# Changes to a minibinder against Asl7176

The target was the Asl7176 protein from Cyanophyceae.

Target sequence: MKVQFKIVVSSPPNEDNLNSLKSAASRLTNNRNSIKVKFKQEGKYYALITDFTMKNAAQYKVVDEIDKEFKFWISNFENYEDSIMSFPK

Starting binder: PDAVAERIEAIVKDFFEARGWVPDVEVRRASPDEPYTYNIDVPATRIEDGELYRRLSRLTVDTAGDLEASVLAKLEARPTLQ

Modelled complex:
Amino acid sequence: MKVQFKIVVSSPPNEDNLNSLKSAASRLTNNRNSIKVKFKQEGKYYALITDFTMKNAAQYKVVDEIDKEFKFWISNFENYEDSIMSFPK
Amino acid sequence: PDAVAERIEAIVKDFFEARGWVPDVEVRRASPDEPYTYNIDVPATRIEDGELYRRLSRLTVDTAGDLEASVLAKLEARPTLQ
Repeated sequence: MKVQFKIVVSSPPNEDNLNSLKSAASRLTNNRNSIKVKFKQEGKYYALITDFTMKNAAQYKVVDEIDKEFKFWISNFENYEDSIMSFPK
Repeated sequence: PDAVAERIEAIVKDFFEARGWVPDVEVRRASPDEPYTYNIDVPATRIEDGELYRRLSRLTVDTAGDLEASVLAKLEARPTLQ
């Protein structure tokens, strides 16, 4: 199952932010080689986009696992605004 | 029961629902010693053309002035996710 996770922050992410994102993806993925991380500036905001794979499961079970990581991620980002999770085909 | 928190929850819920989200609004005072500062977490779900989207929005609002205006200003300043 492919997972995309986008975090939106109001200031440029630092190396600790990027390492936290990679660590979260590493704890969730079934294949560390599937992890792709992109950075994108969107106006006055900054987006960190992580793609990775997880073992096939019902989507709501995957959501529950990722929601636990969301709470951890929020605590690591002082400038956190929003995030969105999607499931590319 | 916190009447301010209930009012914030209603405003936030209406805002997300008007945009197609099903929110689960969580409102808490930032600290027992800060009577006007509230932290708001909004886990929300939307299904669009059979595709699932999951969102977690976080806001902090200061309610010392106009409560509704302060909450709406924070909501309207949020970045739009594609």

All structures and binding outcomes described here were computed, and none was measured.

1. The mutant combining E51D, L52N, R55V and R78H was predicted to be very harmful. No reliable complex was modelled, so only the original contacts could be examined. The binder's Glu51 had formed a salt bridge with the target's Lys89, Leu52 had rested against target Gln59 and Phe87, and both arginines had paired with target Asp82. Losing positive charge beside that acid may have contributed.

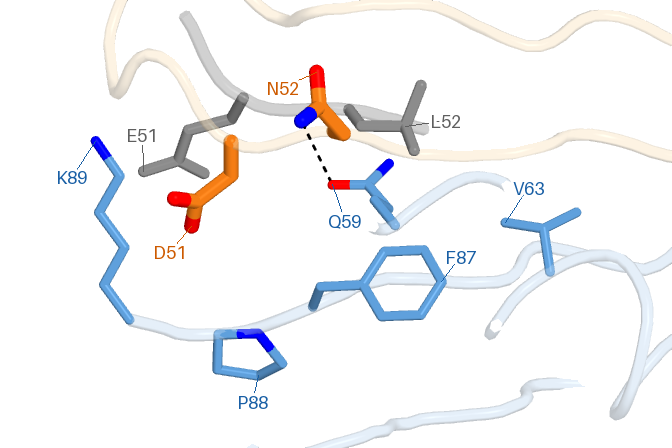
L52N and E51D near target Gln59, Phe87 and Lys89, with old side chains gray, new ones orange and target residues blue. Here and below, any dashes link polar atoms that lie close in one sampled model; the text counts only contacts that most of the models share.

2. Together, R54K, L56M and A77S were predicted to be helpful. On the binder's fourth strand, Lys54 kept the salt bridge to target Asp67 and the backbone hydrogen bond to target Met85. Met56 also kept its backbone bonds, while its packing moved from target Phe70 and Ile74 to Tyr80. In the binder's second helix, Ser77 hydrogen-bonded to target Tyr45, as the alanine backbone had. The credit could not be divided, and all three changes were carried forward.

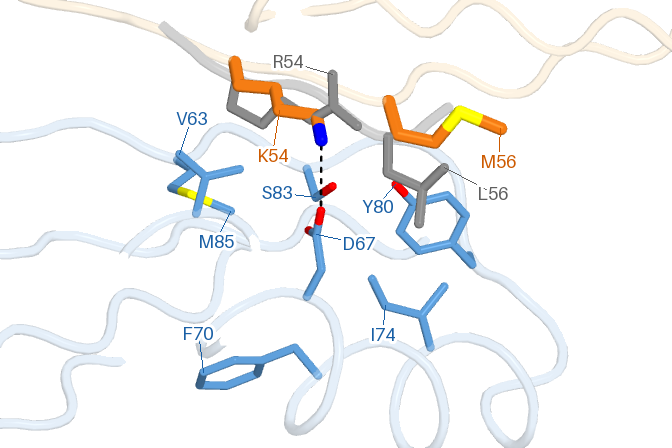
R54K and L56M beside target Asp67, Phe70, Ile74, Tyr80 and Met85.

3. T80G, in the binder's terminal loop, was predicted to be helpful and joined the running best. Thr80 had touched target Lys6 and Ile84 and hydrogen-bonded to Asp82. Glycine made no lasting contact, but the binder's Arg78 gained packing and a salt bridge with that aspartate. Removing the threonine may have freed the acid for a charged partner. In this model, binder Met56 lay against target Phe70 and Ile74.

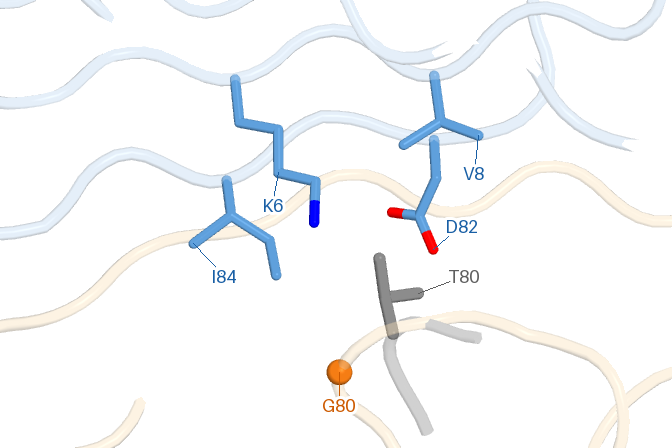
T80G near target Lys6, Asp82 and Ile84.

4. Y53F, K54R, M56F and R58S made a mutant predicted to be harmful. The binder's Phe53 and Arg54 reproduced the earlier contacts. However, Phe56 lay against target Asp67 and Phe70 without reaching Ile74, and the short Ser58 lost Ile74 as well. Binder Pro79 also left target Glu42. The backbone bonds survived, so poorer coverage of the hydrophobic Ile74 was one plausible cause.

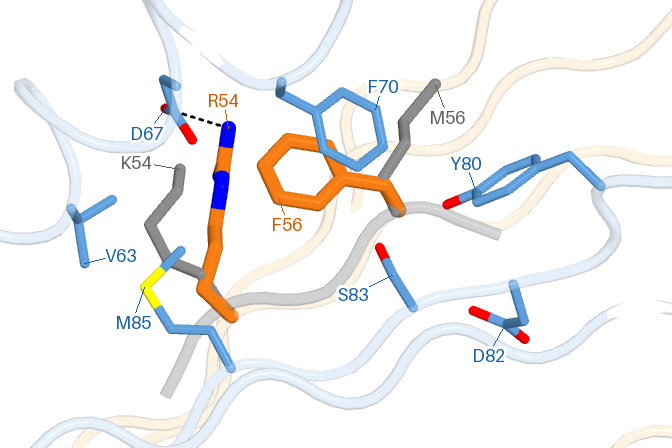
K54R and M56F beside target Val63, Asp67, Phe70 and Met85.

5. The combination of Y53L, M56Y and R78M was predicted to be very harmful. Binder Leu53 still touched target Ser86, but Tyr56 gave up the target's Phe70 and Ile74 to hydrogen-bond with Asp67. The uncharged Met78 could not keep the salt bridges to target Glu81 and Asp82. One new polar bond apparently did not repay the lost packing and charge pairing.

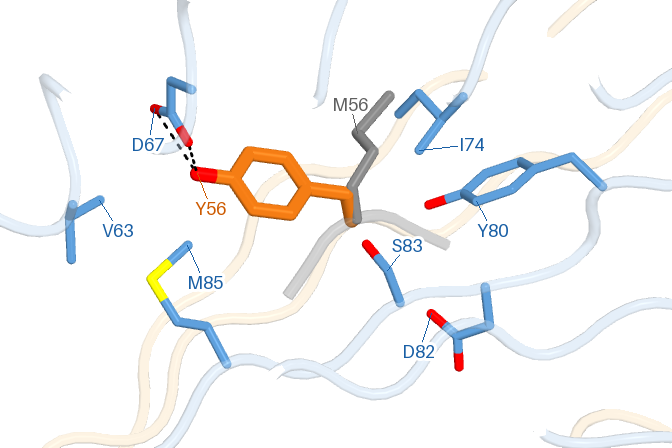
M56Y near target Val63, Asp67, Ile74 and Tyr80.

6. Made alone, L52P was predicted to be harmful. In the running best, the binder's Leu52 sat against target Val63, whereas proline touched Gln59 instead. Trading a hydrophobic partner for a polar one may explain the loss in this setting.

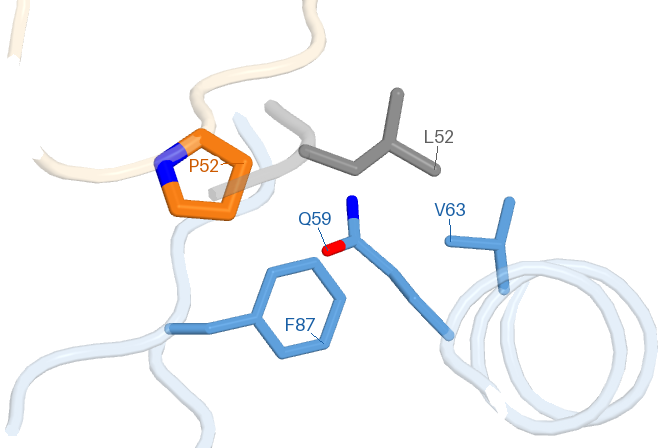
L52P near target Gln59, Val63 and Phe87.

7. Y53R, R55V and R58I were jointly predicted to be very harmful, and the binder found no dependable placement. Its Tyr53 had contacted target Ser86, Arg55 had paired with target Asp82 and leaned on Ile84, and Arg58 had covered target Ile74 and Tyr80. Arginine offers both a charge and a long chain for packing, a combination that valine and isoleucine lack.

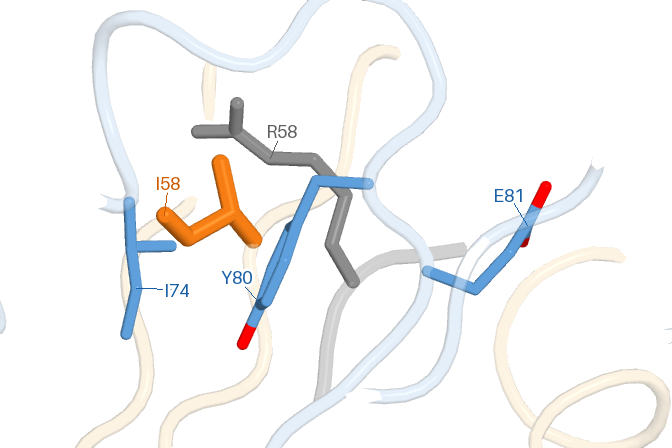
R58I beside target Ile74, Tyr80 and Glu81.

8. The mutant carrying Y53L, K54M, R55L and R78H was also predicted to be very harmful, with no trustworthy bound structure. It replaced the binder's charged partners for target Asp67, Glu81 and Asp82 all at once. Largely neutral side chains probably suited this acidic surface poorly, although the loss of binder Tyr53 could also have mattered.

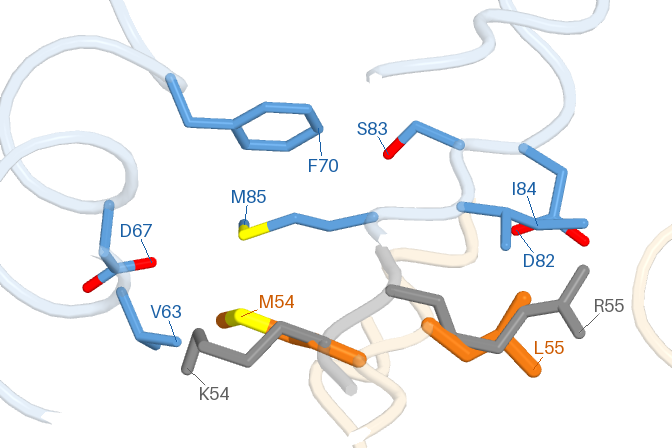
K54M and R55L near target Val63, Asp67, Asp82 and Ile84.

9. The single change P79W was predicted to be harmful. The binder's loop proline had nestled against target Glu42 and Tyr45, while tryptophan found no stable partner. Binder Leu81 took over those contacts, and Arg78 lost its salt bridge to target Asp82. Proline restricts the backbone, so it may have helped hold the loop in a useful shape.

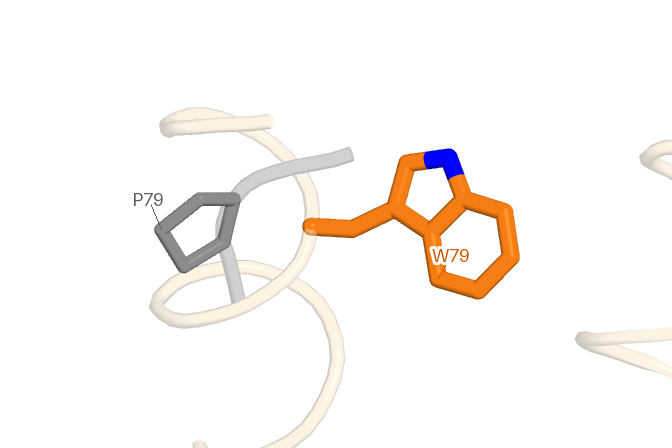
P79W with the old binder laid onto the new pose and no target residue close enough to be drawn.

10. For E48A, Y53L, K54R and M56P, the prediction was a very harmful effect. Binder position 48 made no regular contact before or after, but the fourth strand slipped along the target by about one residue. Binder Leu53 took over the backbone bond to target Met85, Arg54 paired with target Asp82, and Arg55 switched to target Asp67. Pro56 was left only grazing the surface. Proline has no backbone NH to donate to a neighbouring strand, which may have prompted the slip.

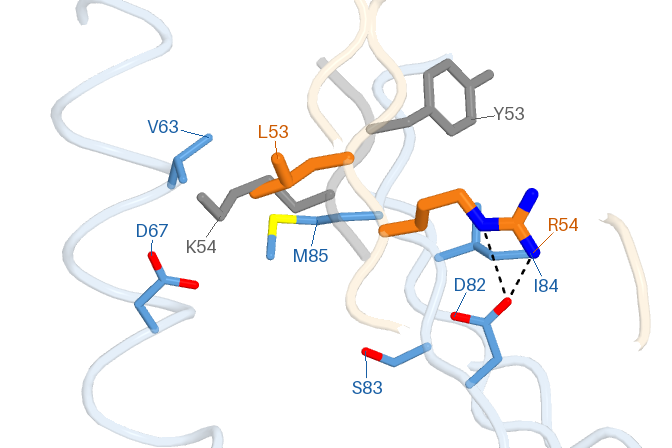
K54R and Y53L near target Val63, Asp82, Ile84 and Met85, with the old binder laid onto the new pose.

11. K54M, R55D, M56I and R78I gave a mutant predicted to be very harmful, for which no convincing complex emerged. Three of the binder's salt-bridging residues were gone, and position 55, formerly paired with target Asp82, now carried a negative charge itself. Lost attraction and added repulsion were reasonable suspects.

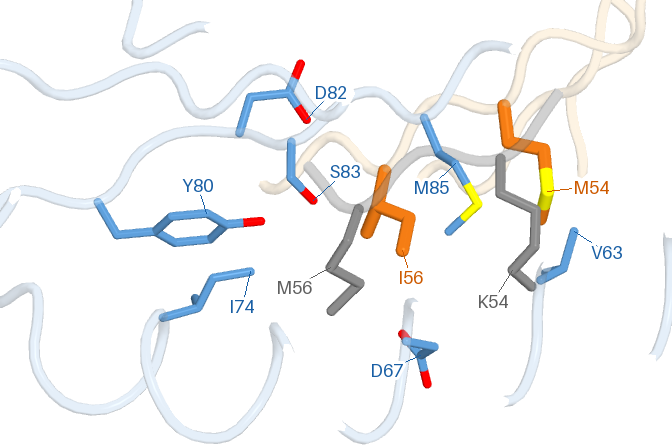
K54M and M56I near target Val63, Asp67, Ile74 and Tyr80.

12. The set K54V, M56T, S77V and P79K was predicted to be harmless, ranking about level with the running best, and was not adopted. Binder Val54 lost the salt bridge to target Asp67, Thr56 lost its hydrophobic contacts, and Val77 packed against target Tyr45 instead of hydrogen-bonding to it. Lys79 had no consistent partner, and Arg78 let go of target Asp82. The contacts did not explain this tolerance well, though the backbone bonds at binder positions 54 and 56 held, and valine and threonine both favor strands.

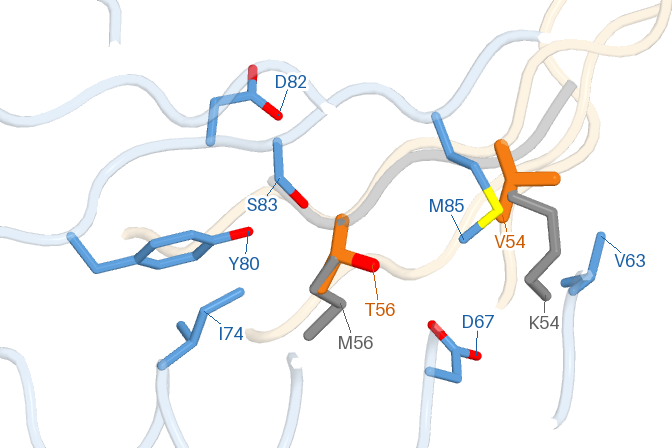
K54V and M56T near target Val63, Asp67, Ser83 and Met85.

13. Combining L52M, K54R and M56I was predicted to be harmful. The binder's Met52 contacted target Gln59 and Phe87 in place of Val63, and Pro79 lost target Glu42. Arg54 and Ile56 preserved the contacts of the residues they replaced. The departure from Val63 echoed mutant 6, but such modest differences left the cause uncertain.

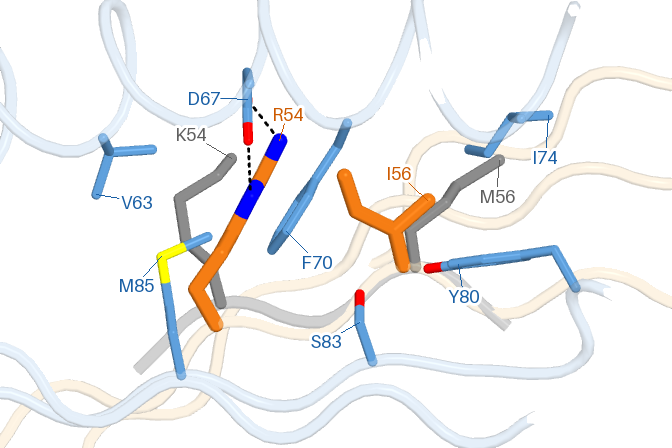
M56I and K54R beside target Asp67, Phe70, Ile74 and Met85.

14. T45V, E51L, L52P and T60L were predicted to be helpful as a group, and this mutant became the running best. Binder Glu51 had only brushed target Phe87, whereas Leu51 packed against both Met1 and Phe87. Pro52 retained target Val63 and added Phe87, unlike the lone proline in mutant 6, so its effect seemed to depend on the accompanying changes. Binder positions 45 and 60 stayed without steady target contacts. Fuller hydrophobic cover around Phe87 was a likely benefit, though no change was isolated as the cause.

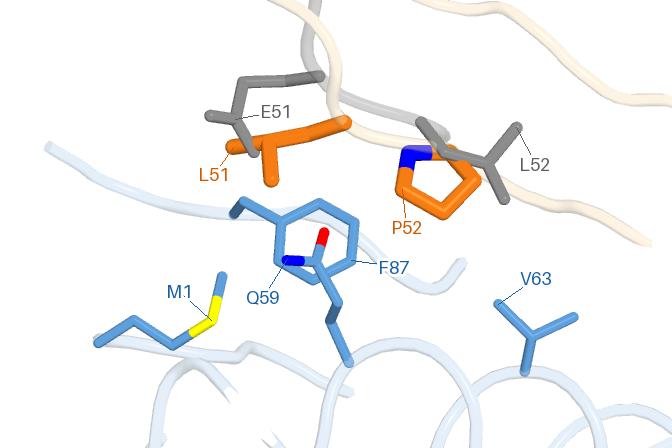
L52P and E51L near target Met1, Val63 and Phe87.

15. E26T was predicted to be harmless but brought no clear gain, so it was left out. This position on the binder's second strand had no persistent contact with the target as either residue, consistent with the unchanged outcome.

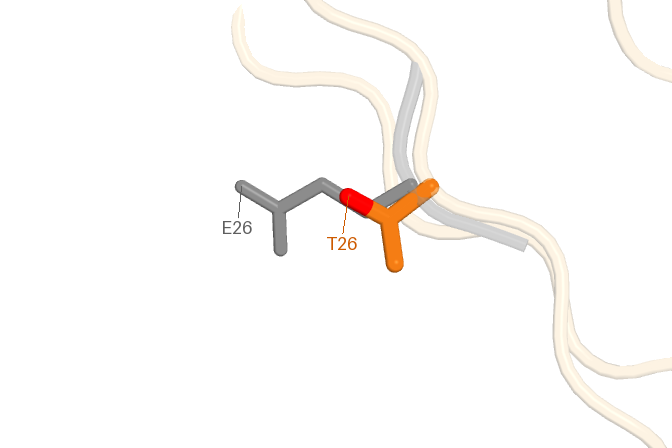
E26T, with no target residue near enough to be drawn.

16. The mutant with A44S, Y53I and L72R was predicted to be very harmful and yielded no reliable binding pose. In the running best, binder Tyr53 packed against target Ser86 and Phe87 and hydrogen-bonded to the Phe87 backbone. Isoleucine has neither its ring nor its hydroxyl. Binder Ala44 and Leu72 had no regular target contacts, but making them polar could have disturbed the binder's own fold.

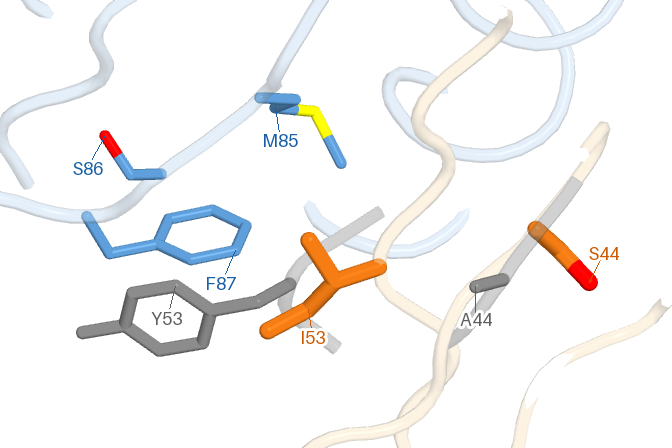
Y53I and A44S near target Met85, Ser86 and Phe87, with the mutant laid onto the earlier design's pose.

17. On its own, R78K was predicted to be harmless, and the running best kept its arginine. The binder's Lys78 preserved the salt bridge to target Glu81 and replaced packing against that residue with a hydrogen bond to its backbone. Either positive side chain appeared to serve.

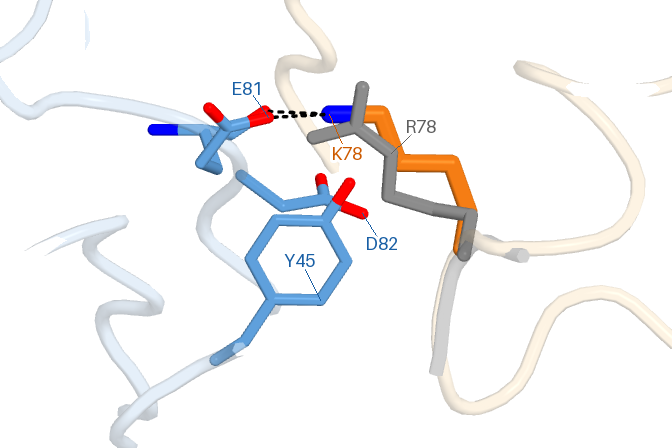
R78K near target Tyr45, Glu81 and Asp82.

18. G50Q, P52I and M56E were together predicted to be very harmful, leaving no credible model of the complex. Binder Gly50 had lain lightly against target Gln59, Pro52 against target Val63 and Phe87, and Met56 against target Phe70, Ile74 and Tyr80. Glutamate would put a charge into that last hydrophobic patch, near several target acids. Losing glycine's flexibility may also have strained the binder's loop.

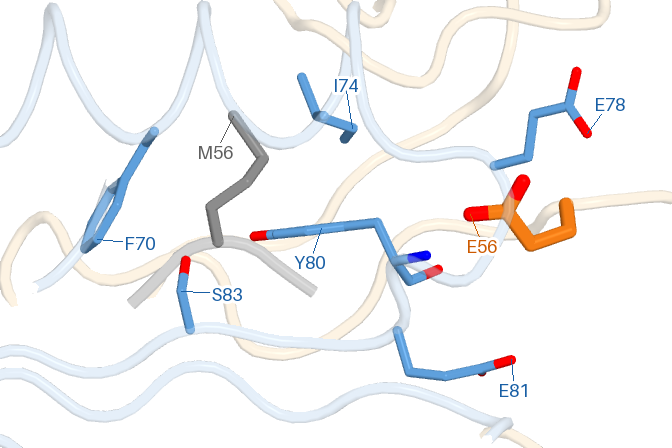
M56E near target Phe70, Ile74, Tyr80 and Glu81, with the mutant laid onto the earlier design's pose.

The best design overall was mutant 14, which carried T45V, E51L, L52P, R54K, L56M, T60L, A77S and T80G. Its interface was modelled with confidence, and it was predicted to bind far better than the starting binder.

Final binder: PDAVAERIEAIVKDFFEARGWVPDVEVRRASPDEPYTYNIDVPAVRIEDGLPYKRMSRLLVDTAGDLEASVLAKLESRPGLQ

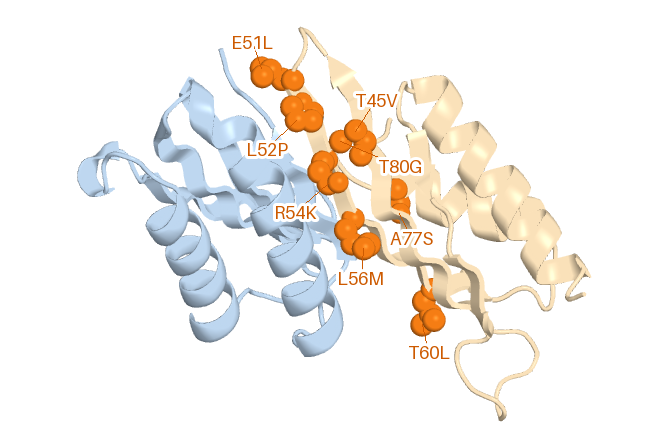
The whole final complex, with the target pale blue, the binder pale orange and the side chains that differ from the start as orange spheres.

The predictions favored a binder strand that paired its backbone with target Glu81, Ser83 and Met85 through positions 58, 56 and 54. At one end, they favored hydrophobic residues at binder positions 51 and 52, covering target Met1, Val63 and Phe87. Beside these, every mutant that replaced binder Tyr53 fared worse, although that change was never made alone. Binder Met56 and the long Arg58 suited the target's Phe70, Ile74 and Tyr80 patch.

The target's acids were best met by positive side chains: binder Arg55 for Asp82, and arginine or lysine at position 78 for Glu81. Binder Lys54 paired with Asp67, though that salt bridge was dispensable in one combination. In the binder's terminal loop, the models preferred Pro79 to tryptophan and Gly80 to threonine. Mutants that removed several positive charges, replaced Arg55, or put proline, glutamate or an aromatic ring at position 56 were all predicted to bind worse, and these are the changes to avoid, bearing in mind that each was tested alongside others.